# Fitting a nanobody to a VOC domain-containing protein

This site on a VOC domain-containing protein poses a problem of mixed chemistry. Leucine, alanine, glycine and two prolines offer nonpolar surface and bare backbone, with an arginine and several acidic residues alongside. A binder has to cover the former while accommodating charges of both signs.

Target sequence: MAPVARVRSVVLDCPEPLELARFYAQIAGGTPEEEDPDWVVLQIPGGPRLAFQRVTGLTPSEWPRSDRNAQQFHLDFDAGPTWEELDAAHEKVLALGARPLDLEDREKKDFQVYADPAGHPFCLCRIEHP

Starting nanobody: EVQLVESGGGLVKPGGSLRLSCAASGFTLSDHNMFWFRQAPGKEREFVSAIYDDGLIVYADSVKGRFTISRDNAKNSLYLQMNSLRAEDTAVYYCVTQDTEGGVVTRYWGQGTLVTVSS

Every structure and every effect on binding here is computed by a predictive model, not measured. Numbering is sequential along each chain rather than by an antibody scheme, and all substitutions are in the binder.

At the start, the binder's CDR2 loop meets target R99 and P100, while CDR3 reaches target E16, A95, G97 and P117. The framework lies against the target helix bearing D87, E91, L94 and A95.

## Step 1: D54->E + G103->M + V104->H

What follows from a longer acid in CDR2 and two larger residues in CDR3?

Prediction: Computed binding goes down. Originally, D54 forms a salt bridge with target R99, G103 grazes target P15 and P117, and V104 rests on target E16. The variant cannot be placed reliably, so its contacts are unknown and no single substitution can be blamed.

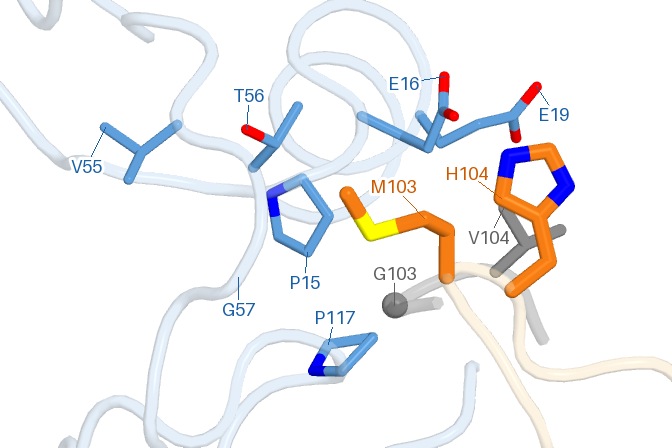
G103->M + V104->H overlaid on the earlier pose near target P15, E16 and P117, with old side chains gray, new ones orange and target residues blue. In every panel, a dashed line is a polar contact in that particular model; the description keeps to bonds found in a majority of the models.

## Step 2: N33->W + G103->L + R107->W

How do three bulky hydrophobic residues fare?

Prediction: The calculation disfavors them. N33 and G103 only brush the target, but R107 donates a hydrogen bond to the backbone of target A95. Losing that bond or crowding the interface could be responsible, though the new arrangement is uncertain.

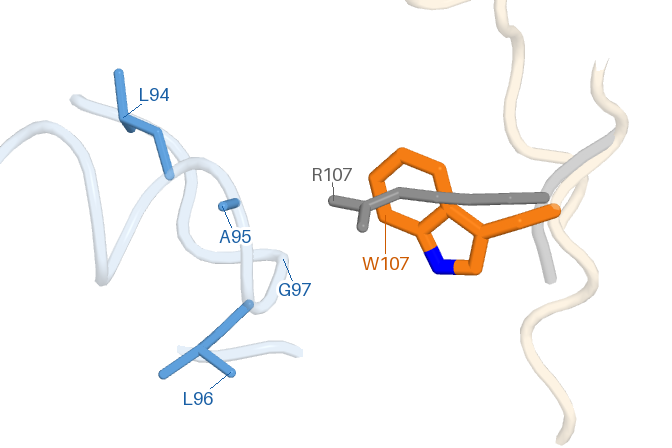
R107->W overlaid on the earlier pose beside target L94, A95, L96 and G97.

## Step 3: D54->Y

Can an aromatic ring replace an acid beside arginine?

Prediction: The substitution is predicted to be harmful, and no dependable binding mode emerges. Tyrosine can stack against arginine but cannot keep the salt bridge to target R99, which suggests that charge matters here.

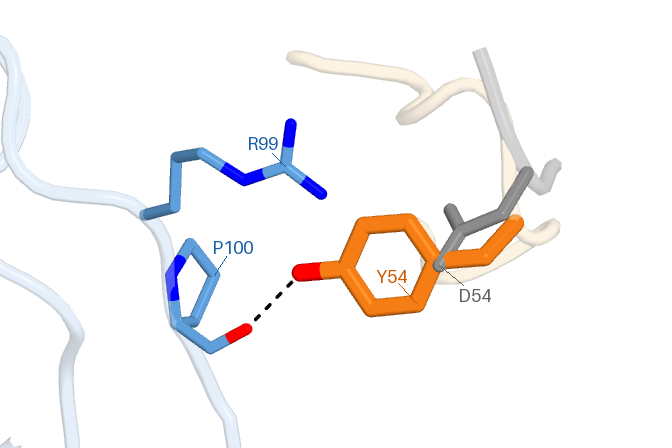
D54->Y with target R99 and P100.

## Step 4: Y52->K + V58->A + G103->W

What happens with a new positive charge, a trimmed side chain and a large ring?

Prediction: This variant is expected to be a weaker binder. Y52 lies against target R99 and P100, and V58 against target L94. The new contacts are unresolved, but lysine may repel the arginine, alanine offers less nonpolar surface, and tryptophan may not fit where glycine does.

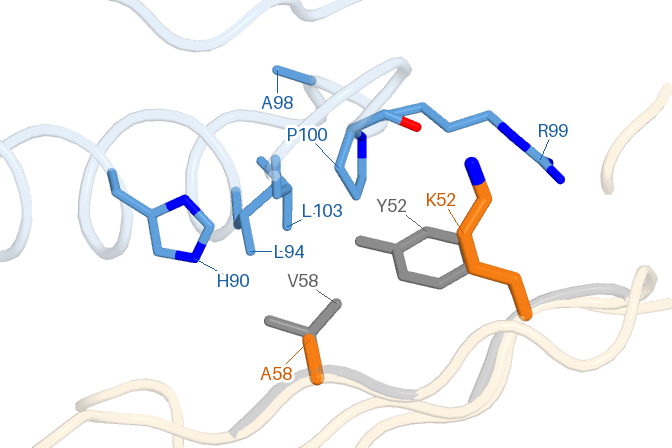
Y52->K + V58->A overlaid on the earlier pose near target L94, R99 and P100.

## Step 5: R107->I

Does a nonpolar residue suit the end of the target helix?

Prediction: It comes out behind, with no well-defined placement. The isoleucine side chain cannot reproduce arginine's hydrogen bond to the backbone of target A95, a likely reason for the loss.

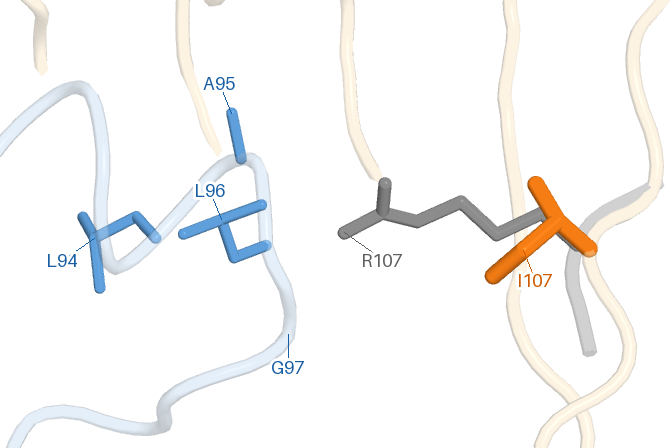
R107->I overlaid on the earlier pose beside target L94, A95 and G97.

## Step 6: V105->S

What does a small hydroxyl side chain do in place of valine?

Prediction: Computed binding drops. V105 covers target G97 and P117, neither of which offers a polar side chain. The variant's position is uncertain, but serine is probably too small and polar for this patch.

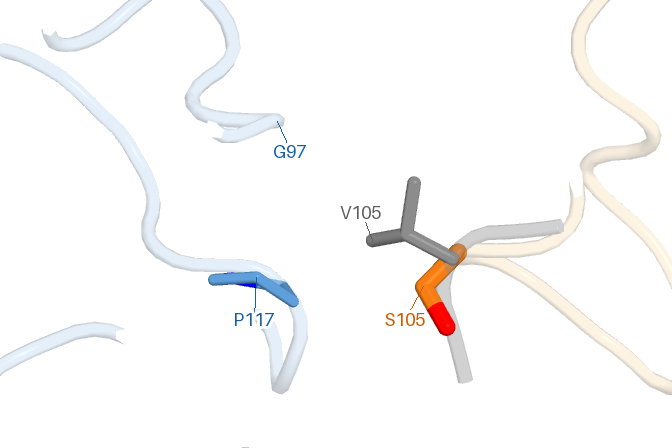
V105->S overlaid on the earlier pose at target G97 and P117.

## Step 7: G102->V

How does CDR3 respond to a branched side chain at this glycine?

Prediction: The calculation disfavors it and settles on no clear complex. G102 just skims target P15 and E16. Valine restricts the backbone far more than glycine, so it may distort the loop.

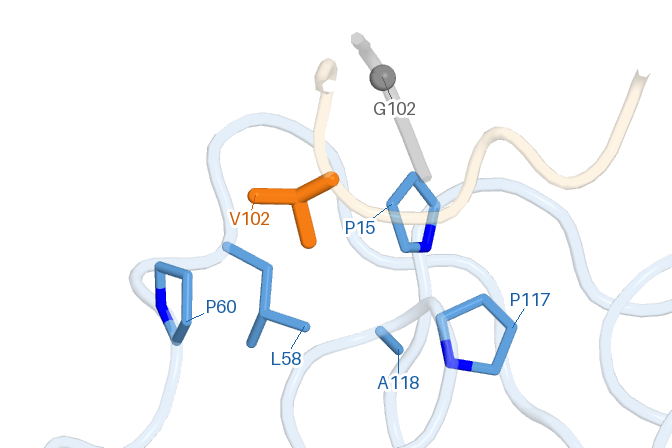
G102->V with target P15, P117 and A118.

## Step 8: D99->Y

Does a residue with no lasting target contact matter?

Prediction: Replacing it is predicted to be harmful, leaving the binder without a reliable position. Contacts do not explain this, though binder D99 might help shape CDR3.

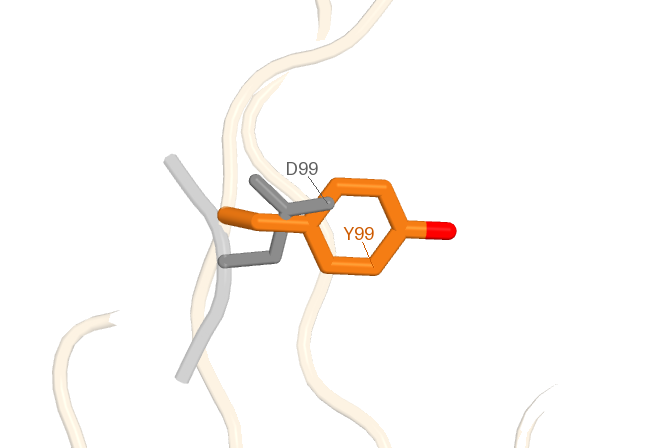
D99->Y, with no target residue near enough to draw.

## Step 9: Q98->Y

What if a marginal contact is given a larger side chain?

Prediction: A weaker binder is expected. Binder Q98 hardly reaches target G97, and no trustworthy contacts can be assigned to the tyrosine. There may be too little room for a rigid ring.

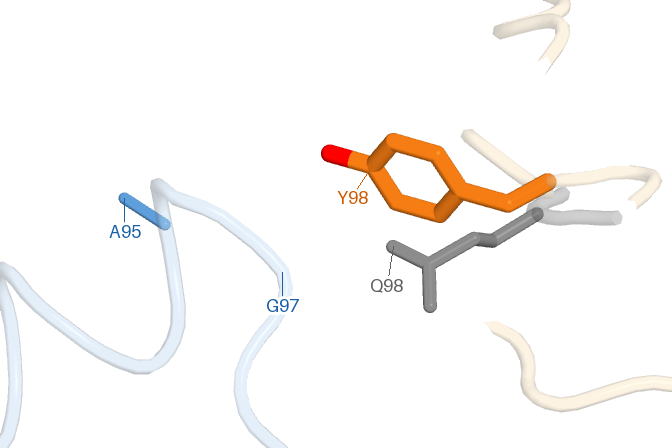
Q98->Y overlaid on the earlier pose near target A95 and G97.

## Step 10: G103->M

What does this methionine do on its own?

Prediction: It comes out behind the start, which is still the best design so far. G103 lightly touches target P15 and P117, whereas the methionine variant has no clear fit. Every variant enlarging this glycine has lost ground, consistent with a need for space or flexibility, although only this step isolates the position.

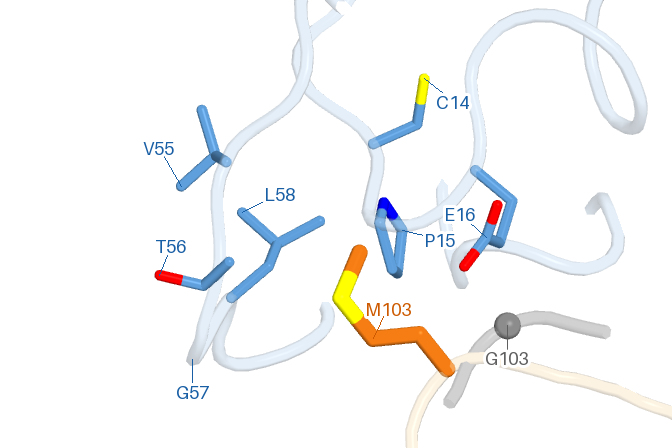
G103->M overlaid on the earlier pose near target C14, P15 and E16.

## Step 11: T100->E

What is the effect of another acid in CDR3?

Prediction: Computed binding goes up sharply, and the substitution is carried forward. T100 has no stable target contact, but E100 forms a salt bridge with target R99, already the partner of binder D53 and D54. Arginine can engage several acids, and this added pairing probably drives the gain. Elsewhere, V104 picks up target P15, while framework F47 loses its contact with target L94.

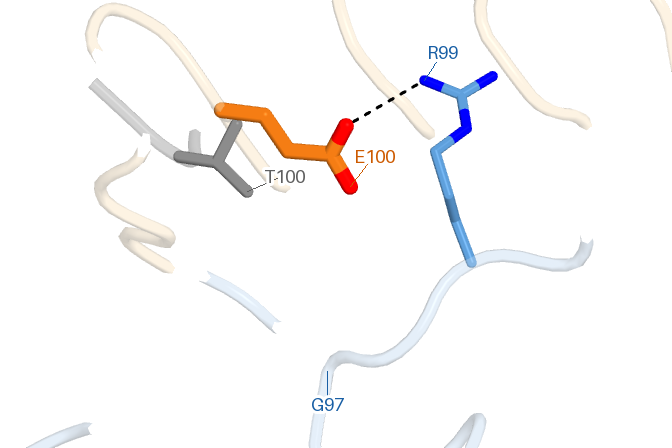
T100->E with target G97 and R99.

## Step 12: V105->I

With E100 in place, what difference does one more carbon at binder position 105 make?

Prediction: This is expected to be a much weaker binder. In the best design so far, V105 sits against target P117, while the isoleucine variant cannot be positioned with confidence. Extra bulk on a side chain branched next to the backbone may fit poorly, but the contacts do not account for so large an effect.

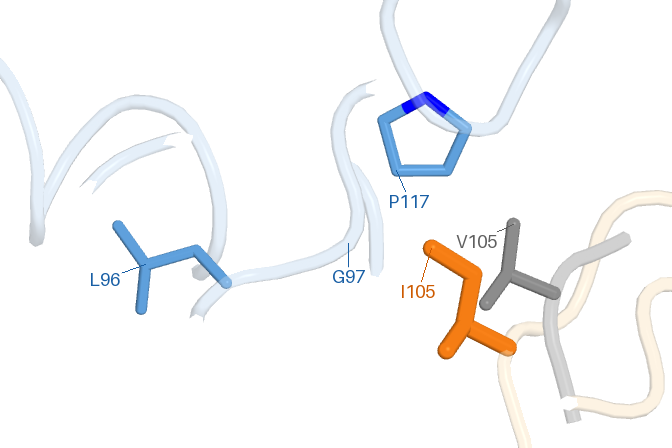
V105->I with target L96, G97 and P117.

## Step 13: N33->A

What comes of shortening a polar CDR1 residue near target R99?

Prediction: The calculation favors it, and A33 joins E100 in the best design so far. N33 only grazes the target arginine, and alanine makes no persistent contact. No new interaction explains the gain, though removing the amide may give the acids around that arginine more room.

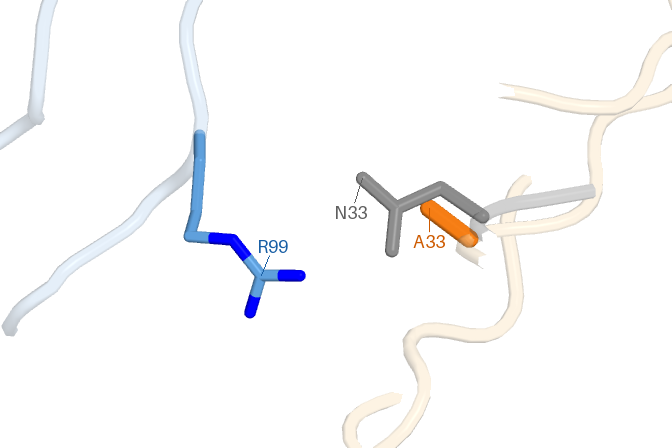
N33->A with target R99.

## Step 14: H32->Y + E100->T + V105->L

What if threonine returns, together with a CDR1 tyrosine and a CDR3 leucine?

Prediction: The combination comes out ahead, and all three substitutions are kept. The salt bridge from E100 to target R99 disappears, leaving T100 in faint contact with target G97 and P117. L105 covers both of those residues, where valine in the preceding design covers only P117. Neither H32 nor Y32 steadily touches the target.

Leucine branches farther from the backbone than valine or isoleucine and may suit this patch better. Since the substitutions arrive together, none can take the credit alone, and the result does not show that losing the salt bridge helps.

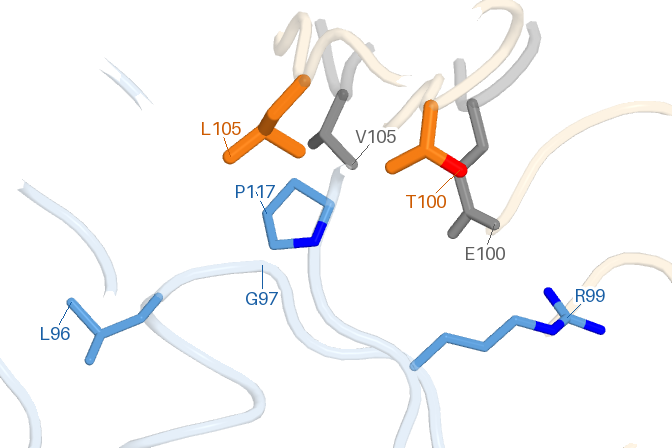
V105->L + E100->T with target G97, R99 and P117.

## Step 15: L105->M

How does an unbranched side chain of similar size compare with leucine?

Prediction: Computed binding goes down, so leucine stays. Methionine keeps the contact with target P117 but loses the one with target G97, suggesting that leucine's forked tip spans the two better.

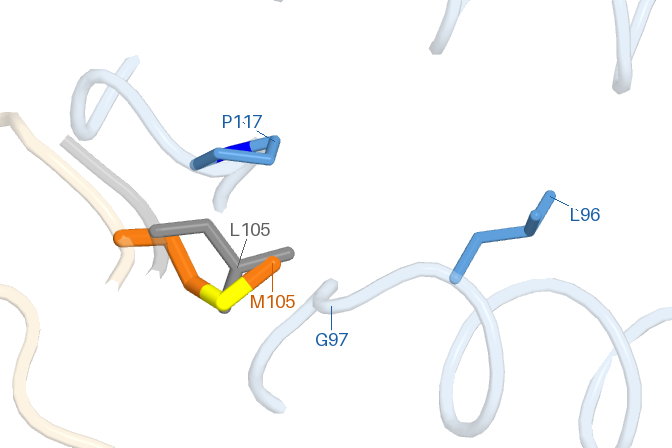
L105->M with target L96, G97 and P117.

## What this target wants from a binder

The best design overall comes from step 14. It differs from the start by H32->Y + N33->A + V105->L, has a confidently modelled interface, and is expected to be a much stronger binder.

Final sequence: EVQLVESGGGLVKPGGSLRLSCAASGFTLSDYAMFWFRQAPGKEREFVSAIYDDGLIVYADSVKGRFTISRDNAKNSLYLQMNSLRAEDTAVYYCVTQDTEGGVLTRYWGQGTLVTVSS

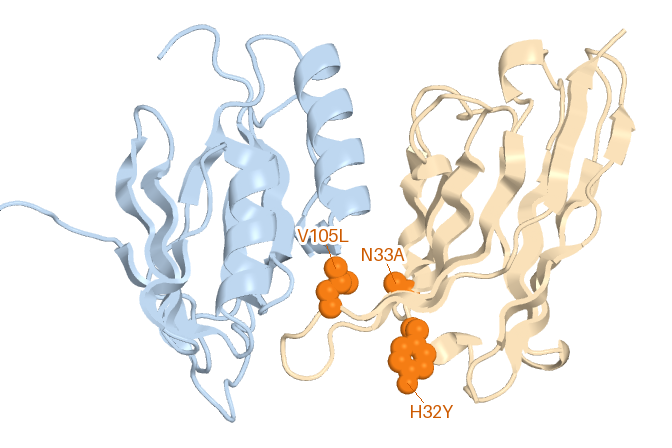
The final complex, with the target pale blue, the binder pale orange and the side chains from H32->Y + N33->A + V105->L as orange spheres.

The predictions favor acids around target R99. Binder D53 and D54 supply the salt bridges, with Y52 against the arginine and both Y52 and L56 against target P100. Nearby, alanine is preferred to asparagine at binder position 33. Glutamate at binder position 100 is strongly favored as a single substitution, although the final design does without it.

In CDR3, they favor a nonpolar side chain of the right shape at position 105, with leucine over target G97 and P117 in the best design. They also favor a hydrogen bond donor at 107, where arginine reaches the backbone of target L94 and A95.

Binder V104 covers target P15 and E16, while binder F37, F47 and V58 line the target helix. Binder D61 makes a backbone hydrogen bond with target E91 despite lying near like charges. None of these is tested alone.

The calculations argue against enlarging binder G102 or G103, putting tyrosine at binder positions 54, 98 or 99, making R107 hydrophobic, or using serine, isoleucine or methionine at position 105.